Researcher: The target is a transposase family protein from Escherichia coli.

Target sequence: MELKKLMEHISIIPDYRQAWKVEHKLSDILLLTICAVISGAEGWEDIEDLGETHLNFLKQYGDFENGIPVHDTIARVVAGAYTLL

Starting nanobody, numbered sequentially along the chain: QVQLQESGGGLVQAGGSLRLSCAASGIGEGLKFLAWYRQTPGKQRERIAIILIYDFTLYVDSVKGRFTISRDDAKNTMYLQMNSLIPEDTAVYYCNLLEFLPGPMLGFWGRGTQVTVSS

Predicted starting complex, target first:
Amino acid sequence: MELKKLMEHISIIPDYRQAWKVEHKLSDILLLTICAVISGAEGWEDIEDLGETHLNFLKQYGDFENGIPVHDTIARVVAGAYTLL
Amino acid sequence: QVQLQESGGGLVQAGGSLRLSCAASGIGEGLKFLAWYRQTPGKQRERIAIILIYDFTLYVDSVKGRFTISRDDAKNTMYLQMNSLIPEDTAVYYCNLLEFLPGPMLGFWGRGTQVTVSS
């Protein structure tokens, strides 16, 4: 219930990146980041690693058919999104 | 540089209330998650409440319905309202800010404030 409500808010955030080059939506990367921080992530590599560990759970709420983005991508996208939130 | 300072701790009778404050300075413009942790001697720090984006909040079961995390962006201050306190709530309470900037994720901690709940 609570995660679905949070996803409703983040899914409407415009993605500032070029869509044709994007393997993961901004909303999916934010979902990954939030879930990883809740699970104790302390860095971008932790977020990637926890994403791999919890992939099946993440697939219930986001599109991770292409797996988990590498940590550099996660960092760039999340840091680039600060003005949208 | 980011600095966090907790206040509002102290001694309180069981069933009572306290409100903790966490004043922040030097904050950047990145996305931020704000949390309260607590620690009793000999145990690991436990995150008991967190504010995510859009003021979405999560609590551990032991404090749900009794504690409320909140923030005032105009004052750069986070709060923890603690009601119906029990002796098991006795701990050092820490505020935590996780900031998402280009480069490494940055976590900041306050010095902690003691809360003691007498039976």
């Amino acid at each position: 219930m609570e995660l679905k409500k949070l996803m409703e808010h983040i899914s409407i955030i415009p993605d500032y990146r070029q869509a044709w080059k994007v393997e993961h939506k901004l909303s999916d990367i934010l979902l990954l980041t939030i879930c990883a921080v809740i699970s104790g992530a302390e860095g971008w590599e932790d977020i990637e690693d926890l994403g791999e560990t919890h992939l099946n759970f993440l697939k219930q709420y986001g599109d991770f058919e292409n797996g988990i983005p590498v940590h550099d991508t996660i960092a760039r996208v999340v840091a680039g999104a600060y003005t949208l939130l | 540089q980011v600095q966090l300072q907790e206040s509002g701790g102290g001694l309180v009778q069981a069933g009572g209330s306290l409100r903790l404050s966490c004043a922040a300075s030097g904050i950047g413009e990145g996305l931020k998650f704000l949390a309260w942790y607590r620690q009793t001697p000999g145990k690991q720090r436990e995150r008991i409440a967190i504010i995510l984006i859009y003021d979405f909040t999560l609590y551990v079961d032991s404090v749900k319905g009794r504690f409320t995390i909140s923030r005032d962006d105009a004052k750069n201050t986070m709060y923890l309202q603690m009601n119906s306190l029990i002796p098991e709530d006795t701990a050092v309470y820490y505020c935590n800010l996780l900031e998402f900037l280009p480069g490494p994720m940055l976590g900041f901690w306050g010095r902690g404030t003691q809360v003691t709940v007498s039976s």

Modeller: All structures and effects on binding here are computed, so they are plausible estimates rather than measurements.

Researcher: The first trial is L31->D, in the binder's CDR1. What happens?

Modeller: The modelled interaction gets much weaker. L31 rests against target L85, whereas the aspartate variant has no reliable placement on the target. A charged group is probably a poor partner for that nonpolar side chain. The starting sequence remains the working design.

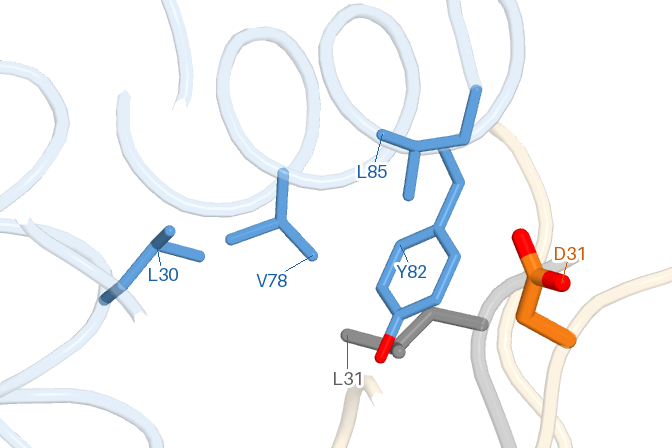
L31->D beside target L30, V78, Y82 and L85, with the old side chain gray, the new one orange and target residues blue. In every panel, a dashed line is a polar contact in that particular model; the discussion ignores those that don't recur across predictions.

Researcher: What about E29->D in CDR1, I53->M and Y54->L in CDR2, and P102->W in CDR3?

Modeller: Together they greatly weaken the predicted interaction. Beforehand, E29 grazes target Y82, I53 meets target I10 and I34, Y54 lies against target H9 and I13, and P102 touches target A79. The variant's position is uncertain, and no single substitution can be blamed.

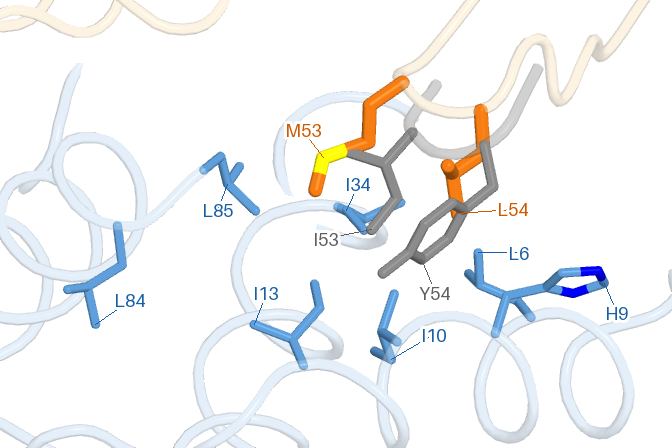
Y54->L and I53->M near target H9, I10, I13 and I34.

Researcher: How does L31->Y fare?

Modeller: The modelled interaction is weaker. Tyrosine reaches target L85 just as leucine does, so the contacts do not explain the loss. The larger, more polar side chain may fit less comfortably.

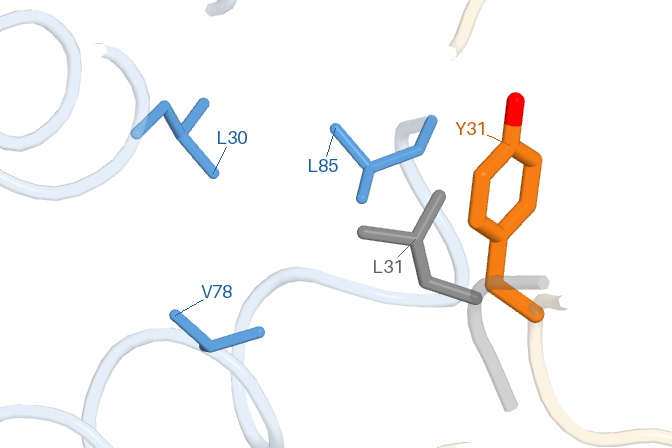
L31->Y with target L30, V78 and L85.

Researcher: And E29->L with P102->L, P104->N and M105->I in CDR3?

Modeller: That set weakens the modelled interaction and leaves the binding arrangement unclear. In the working design, M105 lies across target G43, W44 and I47, P104 brushes target W44, and E29 and P102 sit by target Y82 and A79. Branched isoleucine might not follow the surface as flexible methionine does, but its effect is not isolated.

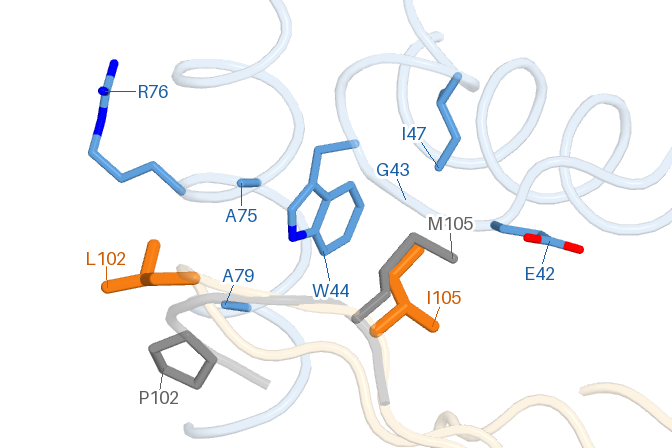
M105->I and P102->L near target G43, W44, I47 and A79.

Researcher: What does Y54->T do by itself?

Modeller: Predicted binding becomes far weaker. The tyrosine covers target H9 in a helix and I13 in a loop, and with threonine no dependable complex emerges. A short side chain presumably cannot span that patch as the ring does.

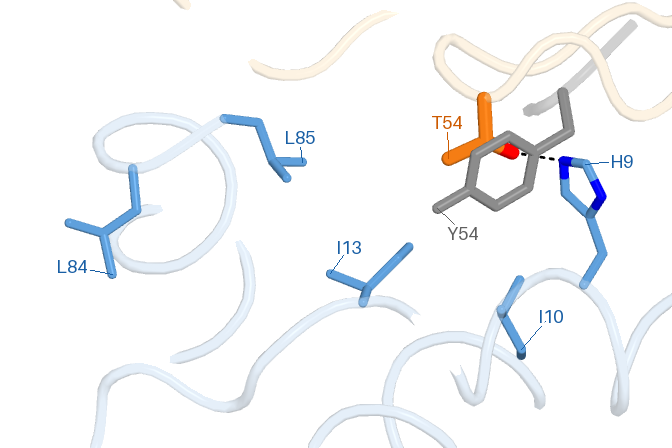
Y54->T beside target H9, I10 and I13.

Researcher: Back in CDR1, what comes of L31->P?

Modeller: A weaker modelled interaction. Leucine's contact with target L85 gives way to an uncertain placement of the whole binder. Proline is nonpolar too, but its shorter reach or constrained backbone may not suit this position.

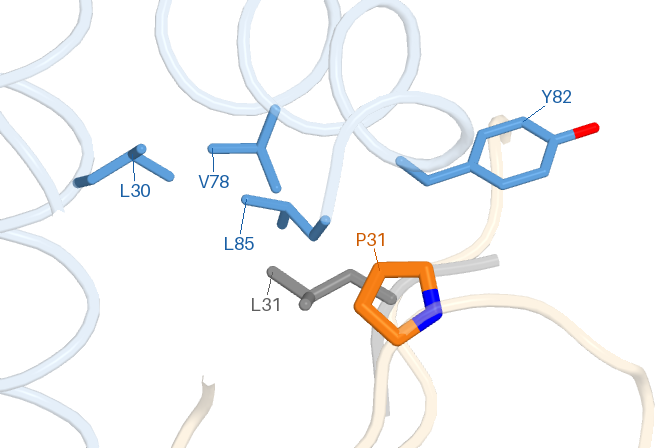
L31->P among target L30, V78, Y82 and L85.

Researcher: What about F100->S in CDR3?

Modeller: The predicted interaction weakens. F100 nestles among target T33, V37, W44 and V78, a largely hydrophobic cluster of helical residues. The serine variant cannot be placed reliably, possibly because a small polar group leaves that space unfilled.

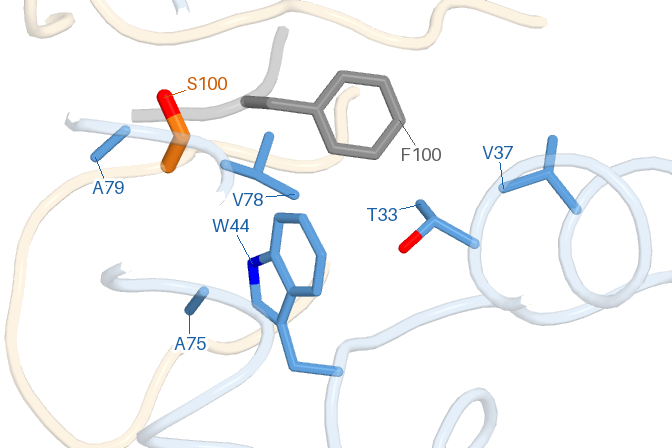
F100->S amid target T33, V37, W44 and V78.

Researcher: And L52->V in CDR2?

Modeller: The modelled interaction gets stronger, and V52 enters the working design. Both leucine and valine contact target I34, so no new partner accounts for the gain. The more compact valine may sit more easily against that helix.

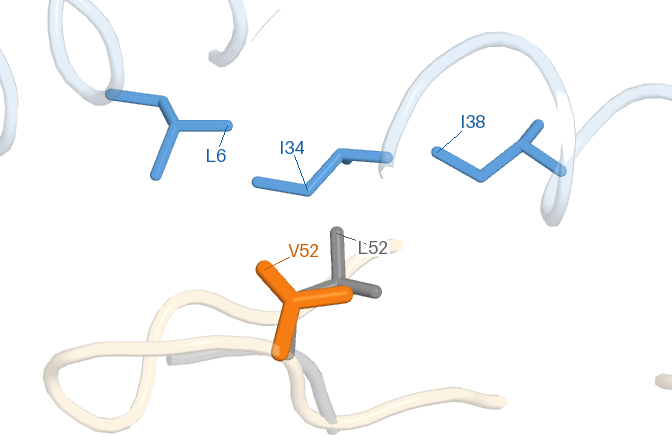
L52->V near target L6, I34 and I38.

Researcher: The next trial combines E29->T, Y54->F, F56->P and P102->A. How does it compare?

Modeller: Its modelled interaction is much weaker, with no trustworthy arrangement. In the working design, CDR2's Y54 meets target H9, I10 and I13, and F56 meets target K5 and L6, while E29 and P102 touch target Y82 and A79. Proline at 56 could distort the loop, or the missing tyrosine hydroxyl could matter, but these effects cannot be separated from the others.

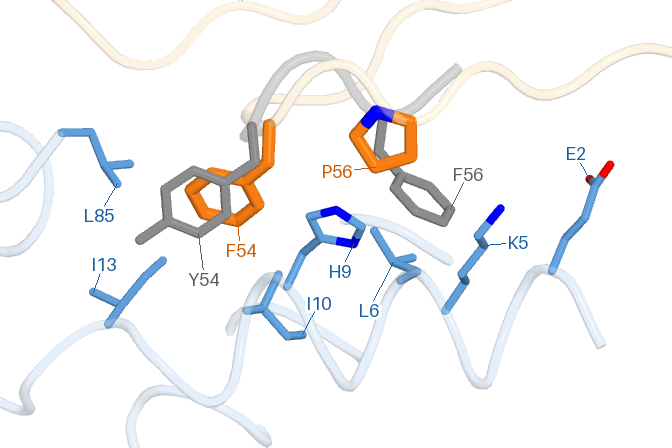
Y54->F and F56->P along target K5, L6, H9, I10 and I13.

Researcher: What does F56->L do alone?

Modeller: It weakens the predicted interaction. Leucine keeps the contacts with target K5 and L6, but binder Y54 loses touch with target I10. This suggests that removing the ring alters how the rest of CDR2 sits.

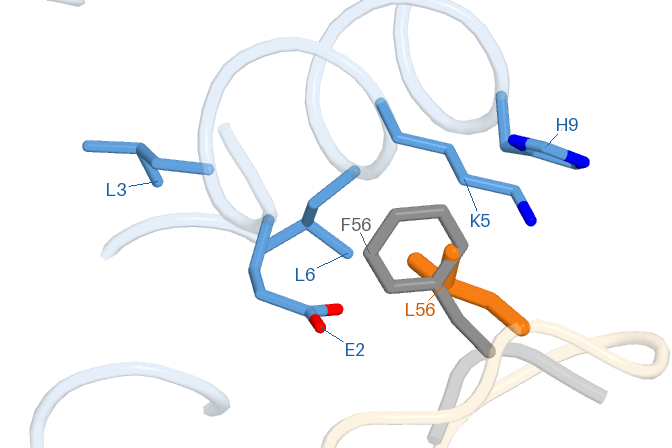
F56->L beside target K5, L6 and H9.

Researcher: And F33->W in CDR1?

Modeller: The modelled interaction weakens sharply. Tryptophan retains phenylalanine's contacts with target I34 and V37 and adds T33, yet binder V52 separates from target I34, and binder Y54 from target I10. The bigger ring seems to wedge CDR2 away, gaining a local contact at its neighbours' expense.

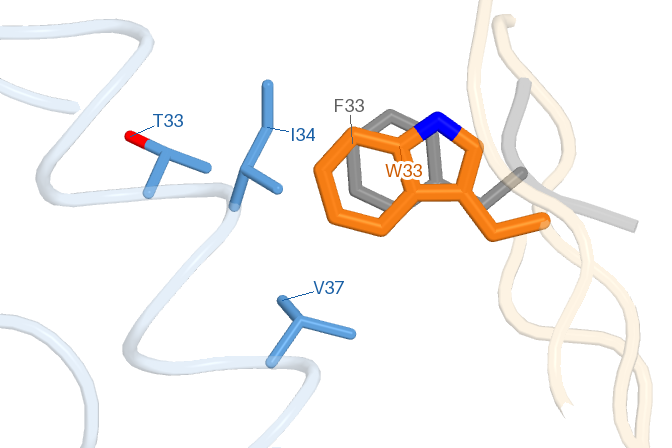
F33->W against target T33, I34 and V37.

Researcher: What about E29->P, F56->L, P102->E and P104->A together?

Modeller: The predicted interaction is stronger, and the working design takes them all. Where E29 leans on target Y82, P29 makes a backbone hydrogen bond to it. Position 56 shifts from target K5 and L6 to L6 and H9. E102 trades proline's contact with target A79 for A75 and R76, plus a backbone hydrogen bond to target W44, which position 104 still only skims.

Elsewhere, binder Y54 gains a hydrogen bond to the backbone of target L84 while losing target I10, and binder K64 forms a salt bridge with target E2. Binder L101 gains a backbone hydrogen bond to target W44 as binder G103 loses its own. Since F56->L alone is unfavorable, the benefit probably comes from the other substitutions or from the combination.

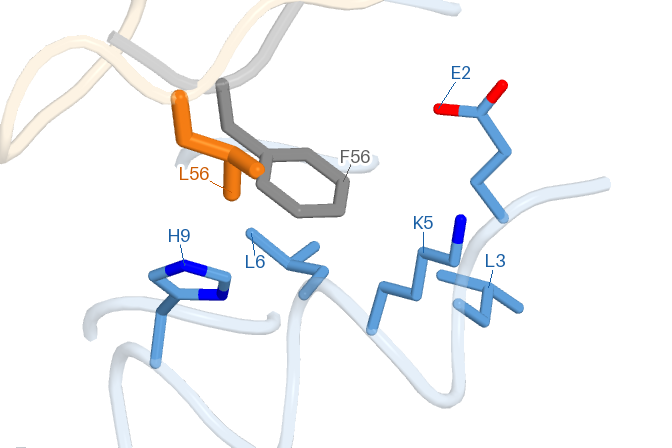
F56->L, one substitution in this set, near target K5, L6 and H9.

Researcher: What follows from L31->V, T57->N, L101->V and M105->Q?

Modeller: A far weaker modelled interaction, without a settled placement. Before the change, L31 touches target L85, T57 in CDR2 grazes target E2, L101 bonds through its backbone to target W44, and M105 covers target E42, G43, W44 and I47. Shortening position 31 or making 105 polar could cost hydrophobic contact, though neither is tested alone here.

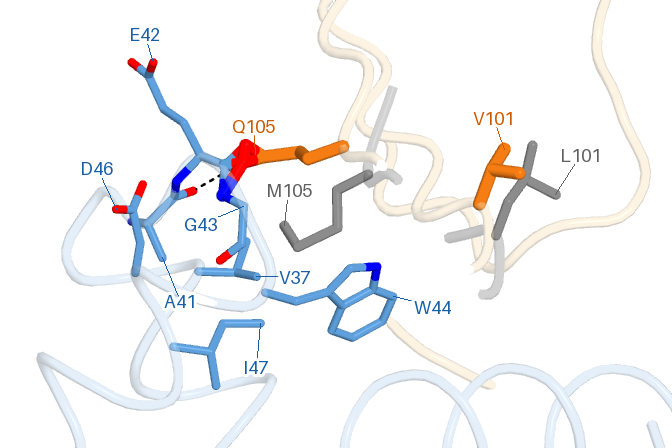
M105->Q and L101->V near target E42, G43, W44 and I47.

Researcher: And L31->V with L98->P, F100->Y and L101->R?

Modeller: Predicted binding again weakens greatly, and the new contacts are uncertain. Besides positions 31 and 101, this alters L98, which touches target V37, and F100 in its hydrophobic cluster. Proline might bend CDR3, and tyrosine might bury a hydroxyl without a partner, but the cause stays unresolved.

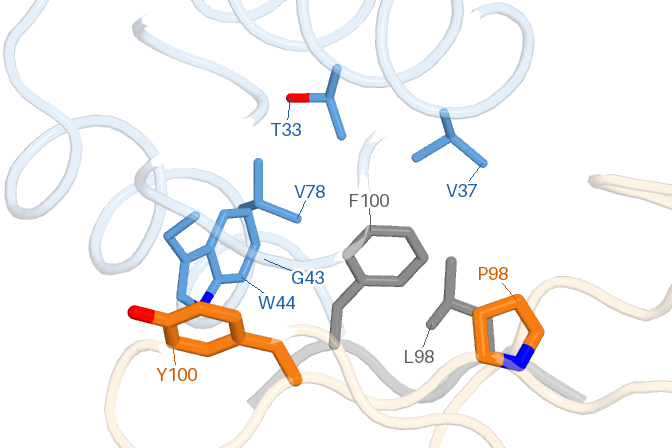
F100->Y and L98->P, overlaid on the earlier design's pose, with target T33, V37, W44 and V78.

Researcher: How does G30->S in CDR1 turn out?

Modeller: It strengthens the modelled interaction and joins the working design. Serine, like glycine, makes only glancing contact with target Y82, but neighbouring binder P29 now settles against that tyrosine. Serine is less flexible than glycine, so it may help indirectly by steadying the loop.

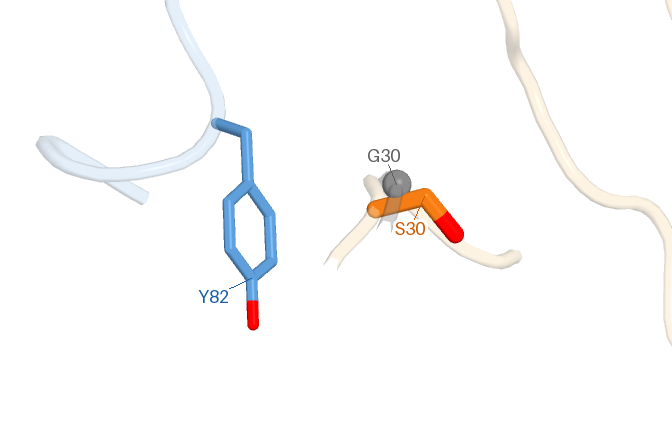
G30->S beside target Y82.

Researcher: What about F33->I?

Modeller: The predicted interaction becomes much weaker. Isoleucine still touches target V37 but loses I34. With tryptophan also unfavorable, this site appears to need phenylalanine's particular size and shape, beyond hydrophobicity alone.

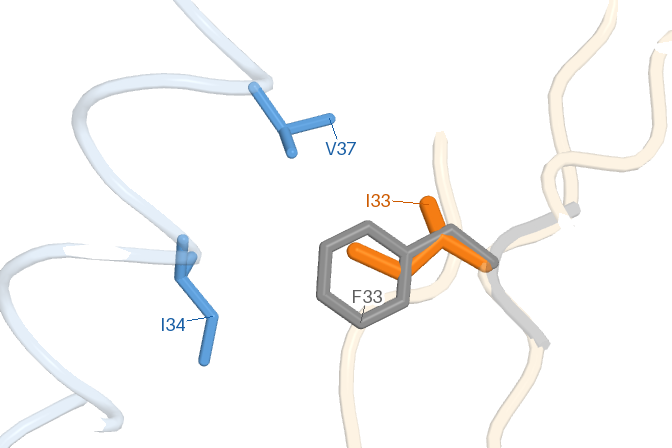
F33->I against target I34 and V37.

Researcher: And D55->G in CDR2?

Modeller: The modelled interaction is about the same, so the working design keeps D55. Neither residue holds a steady contact with the target, which may explain the tolerance. Binder I53 gains a contact with target L85 without evident benefit.

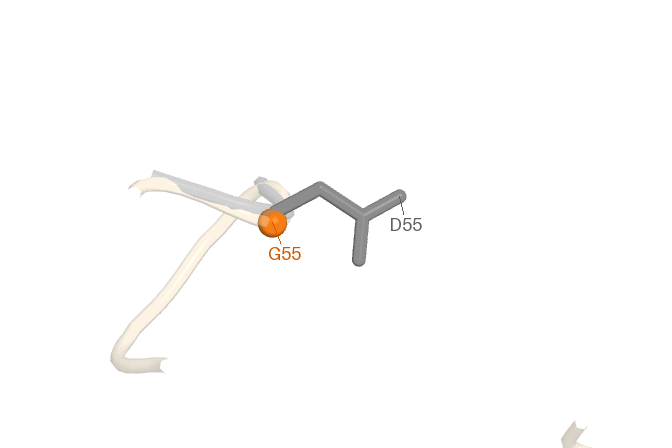
D55->G, with no target residue close enough to be drawn.

Researcher: What does L101->Y do in CDR3?

Modeller: It leaves predicted binding essentially unchanged, and L101 stays. Both residues make the backbone hydrogen bond to target W44, an interaction that need not depend on the side chain.

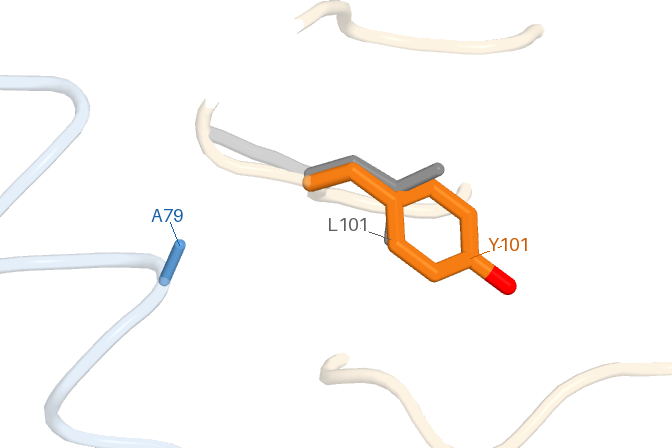
L101->Y near target A79.

Researcher: How about L31->F, I53->L, F100->M and L101->P?

Modeller: The modelled interaction comes out far weaker. Position 31 moves from target L85 to V78, which M100 no longer reaches, though it retains target T33, V37 and W44. L53 adds target H9 to I10 and I34, and P101 preserves the backbone bond to target W44. Meanwhile, binder Y54 loses target I13, L85 and its hydrogen bond to L84. That disruption may contribute, but it cannot be assigned to one substitution.

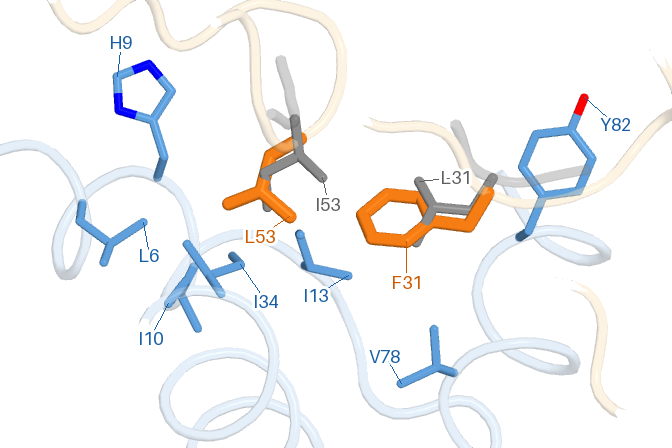
I53->L and L31->F near target H9, I10, I34 and V78.

Researcher: Which design is best overall?

Modeller: The working design carrying E29->P, G30->S, L52->V, F56->L, P102->E and P104->A. Its modelled interaction is much stronger than the starting nanobody's, and its interface is predicted with confidence.

Final sequence: QVQLQESGGGLVQAGGSLRLSCAASGIGPSLKFLAWYRQTPGKQRERIAIIVIYDLTLYVDSVKGRFTISRDDAKNTMYLQMNSLIPEDTAVYYCNLLEFLEGAMLGFWGRGTQVTVSS

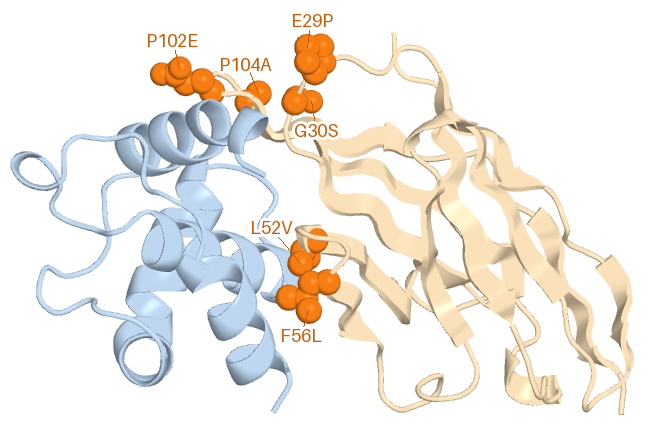
The whole final complex, with the target pale blue, the binder pale orange and side chains that differ from the start as orange spheres.

Researcher: What does this target want from a binder?

Modeller: The predictions favor closely fitted hydrophobic side chains against the target helix bearing T33, I34, V37 and I38. On the binder, that means phenylalanine at 33 and 100 and compact valine at 52, supported by I53, L58 and L98. They also favor leucine at 31 against target L85, and tyrosine at 54 spanning target H9, I13 and L85. Binder M105 covers the surface around target W44 and L56 meets target L6, though the case for each rests on combined substitutions.

Polar contacts complete the predicted interface. Binder L101 and E102 make backbone hydrogen bonds to target W44, and Y54 bonds to the backbone of target L84. In the binder's framework, R47 bonds to the backbone of target I38 and K64 pairs with target E2. Near target Y82, the preferred CDR1 carries proline at 29 and serine at 30.

The predictions argue against aspartate, proline or tyrosine at binder position 31, a larger ring or isoleucine at 33, and small polar residues at 54 or 100. They leave more freedom at 55, which has no steady target contact, and at 101, where tyrosine keeps the same backbone bond as leucine.